Editing a minibinder against FabR

The target was the HTH-type transcriptional repressor FabR from Pseudomonadota.

Target sequence: MSSPRAEQKQQTRHALMSAARHLMESGRGFGSLSLREVTRAAGIVPAGFYRHFSDMDQLGLALVAEVDETFRATLRAVRRNEFELGGLIDASVRIFLDAVGANRSQFLFLAREQYGGSLPIRQAIASLRQRITDDLAADLALLNKMPHLDGAALDVFADRW

Starting binder: SREELFKKMKRKLFEKLRKFYDENDDDDDDDLDDDDRPMILGDILADFVFDLIEFIVKELEKQ

Predicted structure:
């Protein structure tokens, strides 16, 4: 159970992150956002920003961490549902459609900023991608899913869909 | 529509998996380490998931 001060600090940190994500929904890249715009959208004075982030890059890295958690939670949901190829493909696409729809601004940030103008953010997203690759590879090695995939199985699956 | 997105994304995944099998068939690669196949497939799946996210975001922005 967190204290009221810790809960308020978490709420303010979340408000800054949400404000930045929502400002980007108009088509703006993260690098075009100013601290003053984000704090005004969050209803926080500019000095309050520095209680949570040392600069805008640290806010951006926190946004990467946020979508990283959502992404990995989504992958865990996929893994719990199916081990057969056909069911896994259906579950994966369905679960990610739902997750992206429910977390639009987080995934918009991810999709846009992997090619964006901020080197620290691009590097953090590349690291996130590598961690996802490593996690998937480890799961496949343990679950032995590779022997079940072949050209004939893919042809049968494509005909059914 | 959501059903059309669903079918399109499944087709994209099939295309990537088919390419993996075509390029990593035992007939064509005597040096392929069995320990490397999970990493190669993991990379294909991660790439697919990032492509899926980009596609869904673009479709949602059209609305």
């Amino acid at each position: 159970m967190s204290s009221p001060r810790a809960e308020q600090k978490q709420q303010t940190r979340h408000a800054l992150m949400s404000a930045a994500r929502h400002l980007m929904e108009s088509g703006r890249g993260f690098g075009s956002l100013s601290l003053r715009e984000v704090t005004r959208a969050a209803g926080i004075v500019p000095a309050g920003f520095y209680r949570h982030f040392s600069d805008m890059d640290q806010l951006g890295l926190a946004l990467v961490a946020e979508v990283d958690e959502t992404f990995r939670a989504t992958l865990r949901a996929v893994r719990r549902n199916e081990f057969e190829l056909g069911g896994l493909i259906d579950a994966s696409v369905r679960i990610f459609l739902d997750a992206v729809g429910a977390n639009r601004s987080q995934f918009l940030f991810l999709a846009r900023e992997q090619y964006g103008g901020s080197l620290p953010i691009r590097q953090a997203i590349a690291s996130l991608r590598q961690r996802i690759t490593d996690d998937l590879a480890a799961d496949l090695a343990l679950l032995n899913k590779m022997p079940h995939l072949d050209g004939a199985a893919l042809d049968v699956f494509a005909d059914r869909w | 529509s959501r059903e059309e997105l669903f079918k399109k994304m499944k087709r994209k995944l099939f295309e990537k998996l088919r390419k993996f099998y075509d390029e990593n068939d035992d007939d064509d690669d005597d040096d392929l380490d069995d320990d490397d196949r999970p990493m190669i497939l993991g990379d294909i799946l991660a790439d697919f998931v990032f492509d899926l996210i980009e596609f869904i975001v673009k479709e949602l922005e059209k609305q």

Every structure and binding outcome described here came from computational prediction, and none was measured.

The first step was p.Val49Ala in the binder's second helix, probably indistinguishable in predicted binding from the starting design, which remained the reference (the design to beat). Valine had rested against target Phe71 and Phe96, and alanine still reached both. A smaller nonpolar side chain was apparently enough for this aromatic patch.

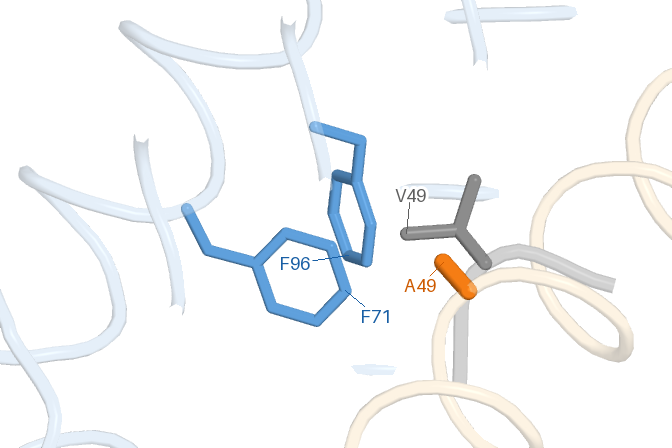
The site of p.Val49Ala with target Phe71 and Phe96, with the old side chain gray, the new one orange and target residues blue. Each close-up shows one of several predicted models, with close polar atoms joined by dashes; the discussion ignores those that don't recur across predictions.

With p.Phe6Glu in the first helix, the binder was predicted to match the reference, so the edit was left out. The ring had lain across target Asp90, Val93, Arg94 and Leu97. Glutamate kept only Val93 and Leu97, which suggested that an aromatic group was optional here.

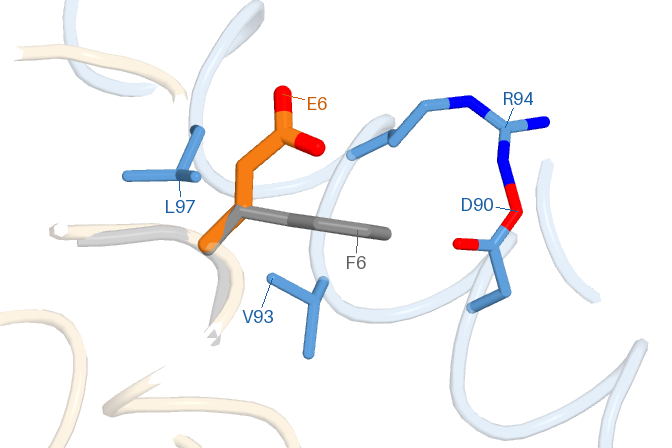
The site of p.Phe6Glu with target Asp90, Val93, Arg94 and Leu97.

Another first-helix edit, p.Asn24Ile, left predicted binding as it was and was not kept. Neither asparagine nor isoleucine made lasting contact with FabR, so the added hydrophobic surface presumably had nothing to engage.

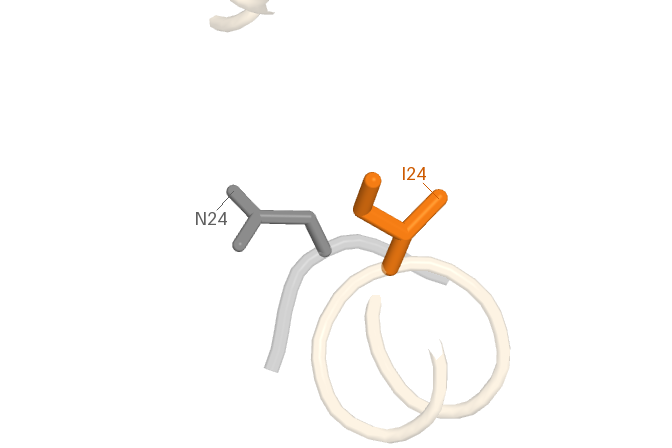
The site of p.Asn24Ile, with no target residue near enough to draw.

In the model, p.Tyr21Val seemed inconsequential for binding, and the reference stood. Tyrosine had donated or accepted a hydrogen bond at the backbone of target Leu149 while leaning on Leu149, Asp150 and Leu154. Valine cannot make that side-chain bond but still met the same residues, so the bond looked dispensable.

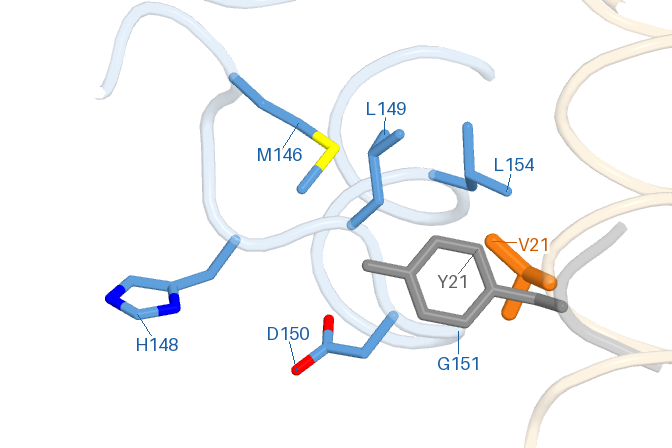
The site of p.Tyr21Val with target Met146, His148, Leu149, Asp150, Gly151 and Leu154.

Next came p.Leu5Gln, predicted to be tighter than the reference, which it replaced. Neither side chain at this first-helix position engaged the target consistently, although binder Phe48 now reached target Ile89. A polar residue may have suited a site outside the interface, but the local contacts did not explain the gain.

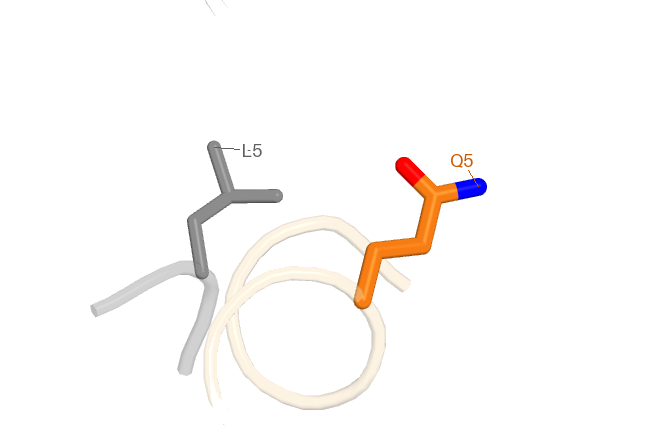
The site of p.Leu5Gln, with the old binder overlaid on the new pose and no target residue near enough to draw.

With p.Pro38Asp added, the binder was predicted to outbind the reference, and this design took over. Proline, early in the second helix, had touched target Ala137, Ala141 and Met146. Aspartate kept the alanines and exchanged Met146 for Leu140, while binder Arg2 and Phe6 gained contact with target Leu97, and binder Lys10 with target Val93. No salt bridge appeared at the edited site, so the benefit may have come from replacing the rigid proline and letting the helices settle differently.

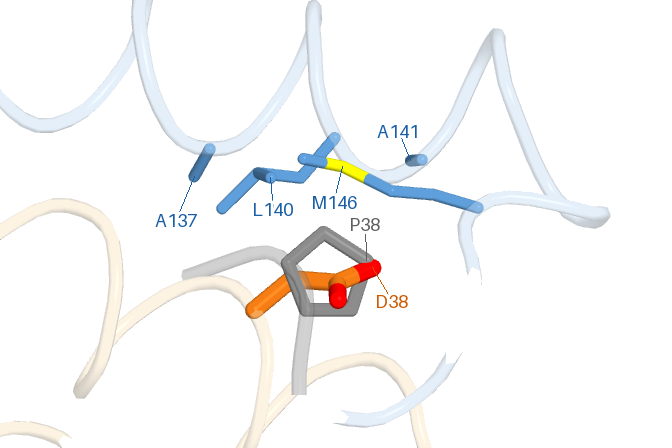
The site of p.Pro38Asp with target Ala137, Leu140, Ala141 and Met146.

Back in the first helix, p.Lys10Gln weakened predicted binding and was dropped. Lysine had laid its long aliphatic stem against target Ile89, Val93 and Trp161 and formed a salt bridge with Asp90. The shorter, neutral glutamine held none of these. Both reach and charge probably mattered, though this edit could not separate them.

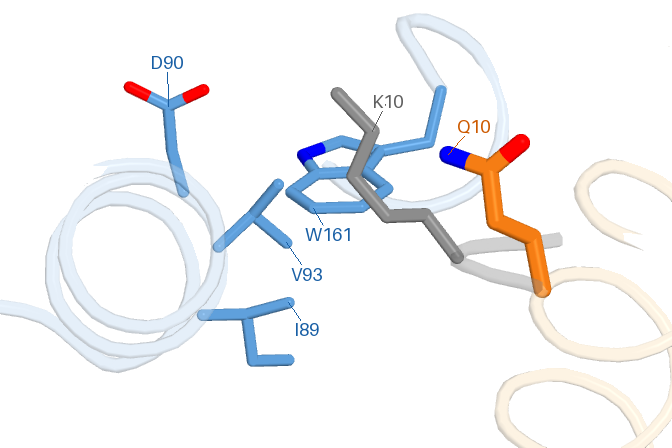
The site of p.Lys10Gln with target Ile89, Asp90, Val93 and Trp161.

The edit p.Asp34Gln appeared unfavorable to modelled binding and was discarded. Aspartate had no persistent partner on the target, and glutamine only grazed target Asn144. Some distant contacts faded, including binder Lys10 with target Ile89, but nothing at the site itself accounted for the result.

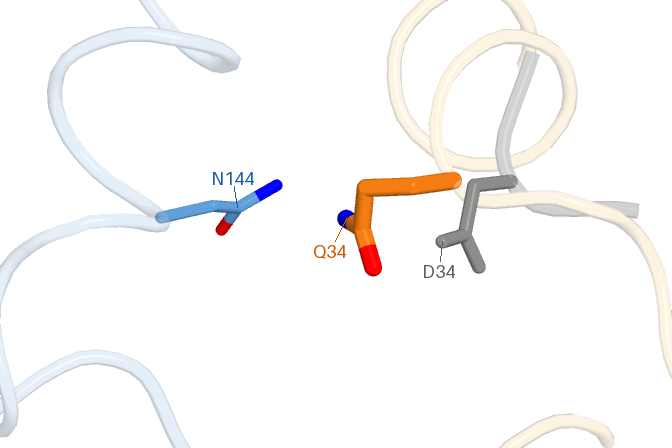
The site of p.Asp34Gln with target Asn144.

For p.Gly42Ala, the prediction was hard to tell from the reference, which stayed. Glycine in the second helix had only skimmed target Thr133, Leu136, Ala137 and Leu140. Alanine sat more firmly against Thr133, Leu136 and Ala137, while binder Asp38 lost Ala137. There was evidently room for a methyl group, with no net reward.

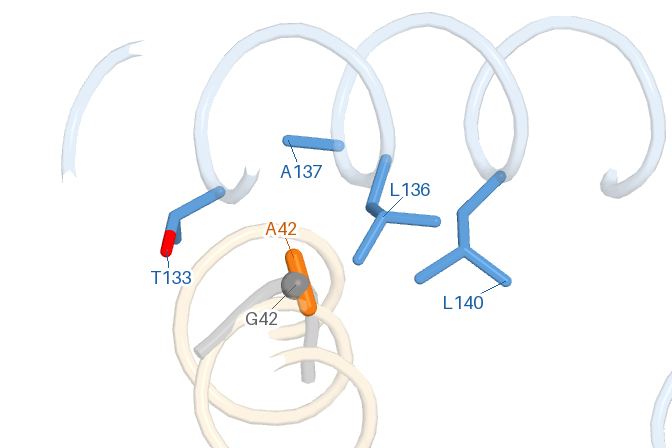
The site of p.Gly42Ala with target Thr133, Leu136, Ala137 and Leu140.

Carrying p.Phe14Ala, the binder was expected to underperform the reference, so phenylalanine was retained. Its ring had extended from the first helix to target Leu154, Ala158 and Trp161, whereas alanine just brushed Ala158. Uncovering that hydrophobic patch was the likely cost.

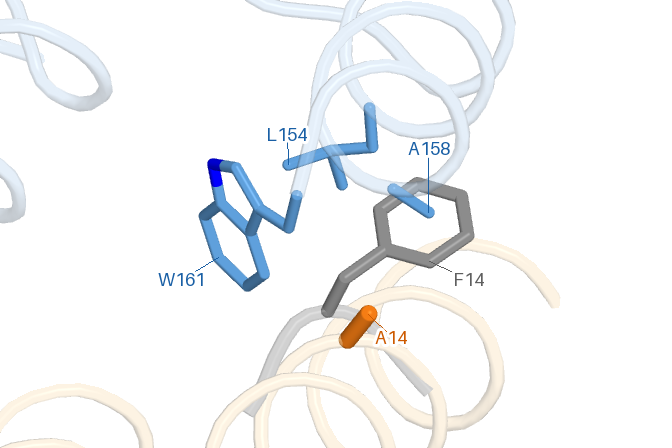
The site of p.Phe14Ala with target Leu154, Ala158 and Trp161.

In the second helix, p.Asp43Ser left computed binding about the same and was not adopted. Asp43 had made a salt bridge and a backbone hydrogen bond with target Arg129, while serine made only faint contact with Thr133. Binder Asp47 also paired with Arg129, which may have made Asp43 redundant.

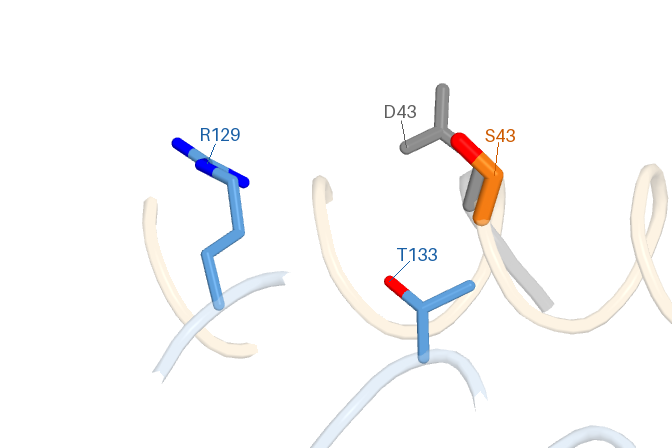
The site of p.Asp43Ser with target Arg129 and Thr133.

The prediction for p.Leu13Gly was unfavorable to binding, and the reference was unchanged. Leucine had nestled against target Ile89, which glycine hardly reached. Binder Phe14 picked up target Gly86 and Ile89, apparently without making up the difference. Glycine also tends to destabilize helices, so both lost packing and a floppier first helix were plausible causes.

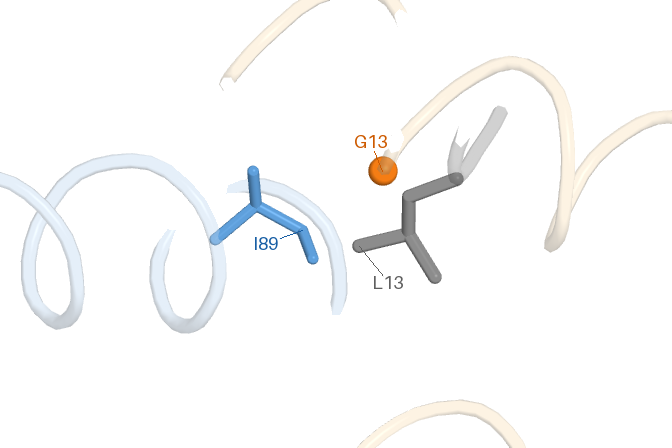
The site of p.Leu13Gly with target Ile89.

Then came p.Arg18Tyr, probably looser than the reference according to the model, and it was set aside. Arginine had been only lightly in touch with target Gly151 and Leu154. Tyrosine made fuller contact with Leu154, but binder Phe14 lost target Ala158. The ring may have disturbed its neighbor, or positive charge may have been useful near target Asp155, arginine's salt-bridge partner in the starting design.

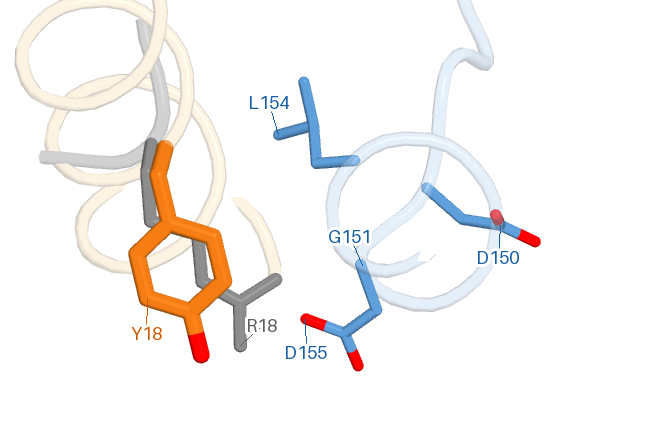
The site of p.Arg18Tyr with target Asp150, Gly151, Leu154 and Asp155.

With p.Glu54Arg in place, predicted binding fell short of the reference, so glutamate stayed. From the second helix it had hydrogen-bonded to target Gln114 and Tyr115 and rested against the tyrosine ring. Arginine kept a bond to Gln114 and touched Ala111 but lost Tyr115 altogether. The site seemed to prefer a shorter hydrogen-bond acceptor to a long, positively charged donor.

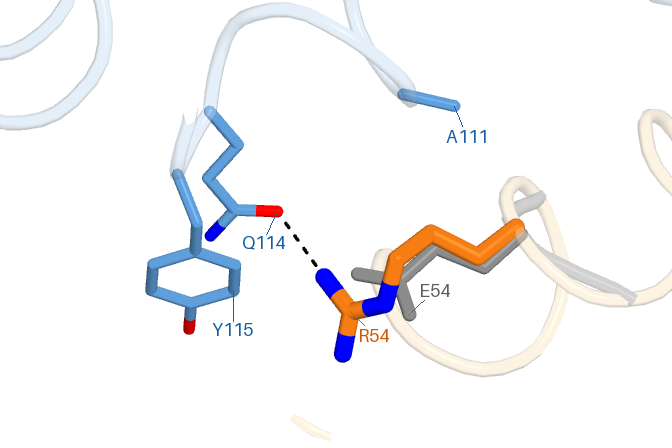
The site of p.Glu54Arg with target Ala111, Gln114 and Tyr115.

A second-helix enlargement, p.Leu52Phe, greatly weakened predicted binding and was rejected. Leucine had fitted against target Ser92, Val93 and Phe96. Phenylalanine gave up Ser92 for Leu97, and binder Arg2 and Phe6 lost their contact with that target leucine. The rigid ring was probably too bulky and may have crowded the first helix.

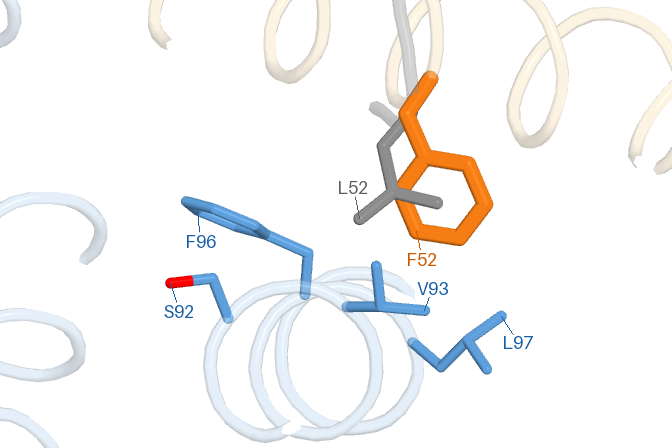
The site of p.Leu52Phe with target Ser92, Val93, Phe96 and Leu97.

It seemed that p.Leu17Met made little difference to predicted binding, and it was not carried forward. Leucine in the first helix had only just reached target Leu85, and the longer, flexible methionine made proper contact with it. Either nonpolar side chain apparently served.

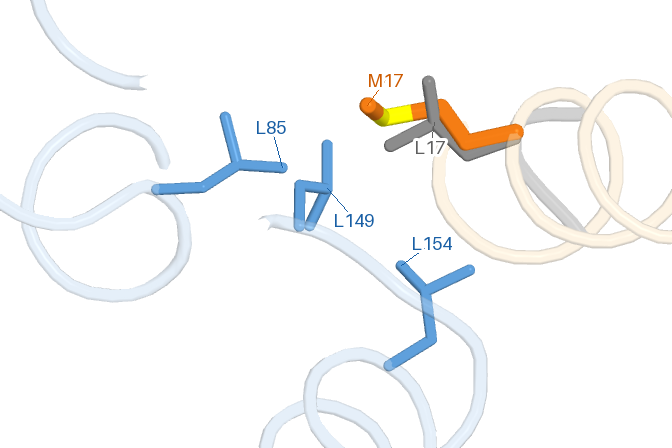
The site of p.Leu17Met with target Leu85, Leu149 and Leu154.

The next step, p.Phe50Tyr, was predicted to be far looser than the reference and was dropped. Phenylalanine in the second helix had lodged among target Phe71, Leu110 and Arg129. Tyrosine kept Phe71 and Arg129 but lost Leu110, and its hydroxyl found no hydrogen-bond partner on the target. Pushing an unsatisfied polar group into a snug, largely nonpolar pocket would explain such a large penalty.

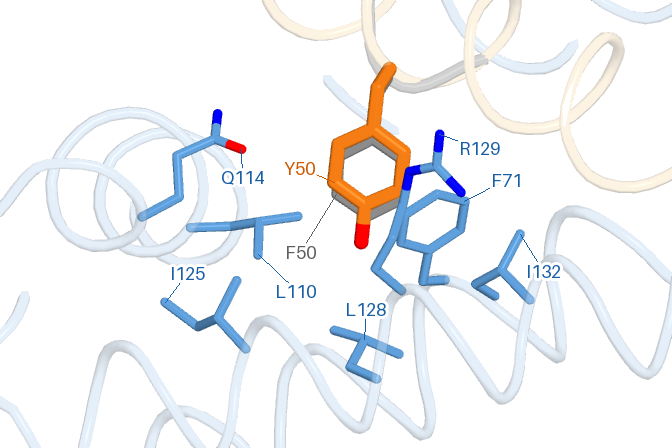
The site of p.Phe50Tyr with target Phe71, Leu110, Gln114, Ile125, Leu128, Arg129 and Ile132.

With p.Phe6Leu, the binder appeared to equal the reference in modelled binding, and the edit was left out. Phenylalanine had covered target Val93 and Leu97, while leucine reached only Val93. Together with the earlier glutamate, this pointed to a tolerant position. Binder Arg2 lost target Leu97 here too, so that recurring loss was a poor explanation on its own for weaker predictions.

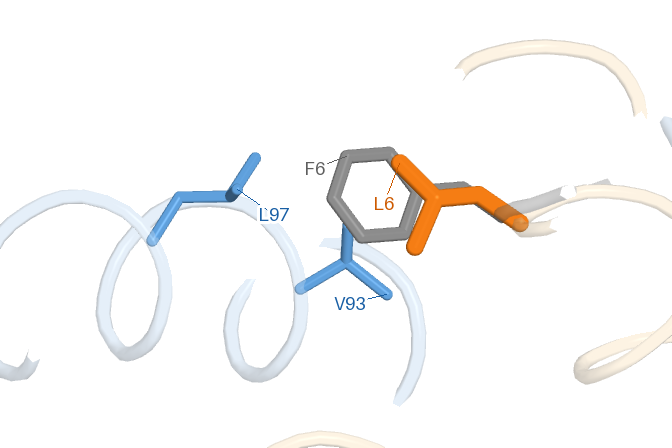
The site of p.Phe6Leu with target Val93 and Leu97.

In the middle of the second helix, p.Ala46Met sharply weakened predicted binding and was not kept. Alanine had sat against target Thr133, and methionine extended to Phe71, Ile132 and Leu136 as well. The extra contact probably reflected crowding, with a long side chain wedged where the helix needed to lie close. Consistent with that, binder Asp38 lost target Ala141.

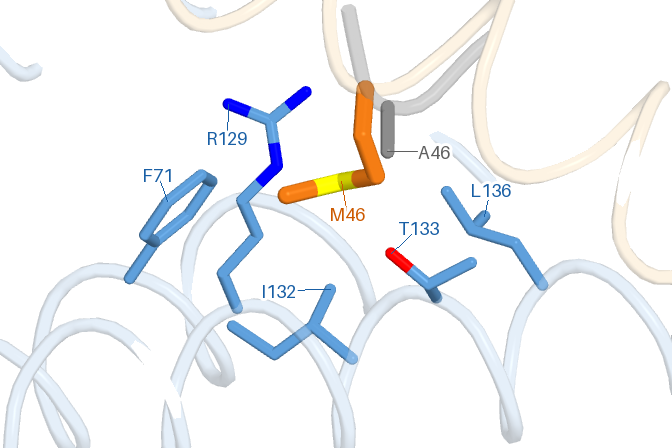
The site of p.Ala46Met with target Phe71, Arg129, Ile132, Thr133 and Leu136.

The best design overall was therefore p.Leu5Gln + p.Pro38Asp. It was predicted to bind far better than the starting design, and its interface was modelled with confidence.

Final binder: SREEQFKKMKRKLFEKLRKFYDENDDDDDDDLDDDDRDMILGDILADFVFDLIEFIVKELEKQ

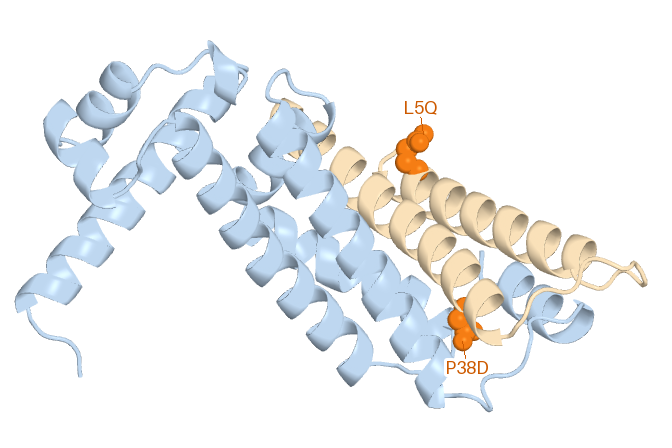
The whole final complex, with the target pale blue, the binder pale orange and side chains that differ from the start shown as orange spheres.

The predictions favored a closely fitted, mostly nonpolar face on the binder's second helix: a small residue at 46 against target Thr133, phenylalanine at 50 by target Phe71 and Leu110, and leucine at 52 against target Ser92, Val93 and Phe96. Binder Glu54 supplied the hydrogen bonds to target Gln114 and Tyr115. Binder Ile53, Ile56, Val57 and Leu60 extended the nonpolar face, and binder Asp47 and Glu61 paired with target Arg129 and Arg112, but none of these was varied.

On the first helix, the models favored a long, positive side chain at 10 for target Asp90 and the nearby hydrophobic surface, leucine at 13 for target Ile89, and a large nonpolar residue at 14 for target Leu154, Ala158 and Trp161. For less clear reasons, they also preferred binder Gln5, Arg18, Asp34 and Asp38 to the alternatives tried. Binder positions 6, 17, 21, 24, 42, 43 and 49 tolerated their edits. The main things to avoid, by these predictions, were extra bulk at 46 or 52 and a hydroxyl at 50, followed by trimming 13 or 14, neutralizing and shortening 10, or putting arginine at 54.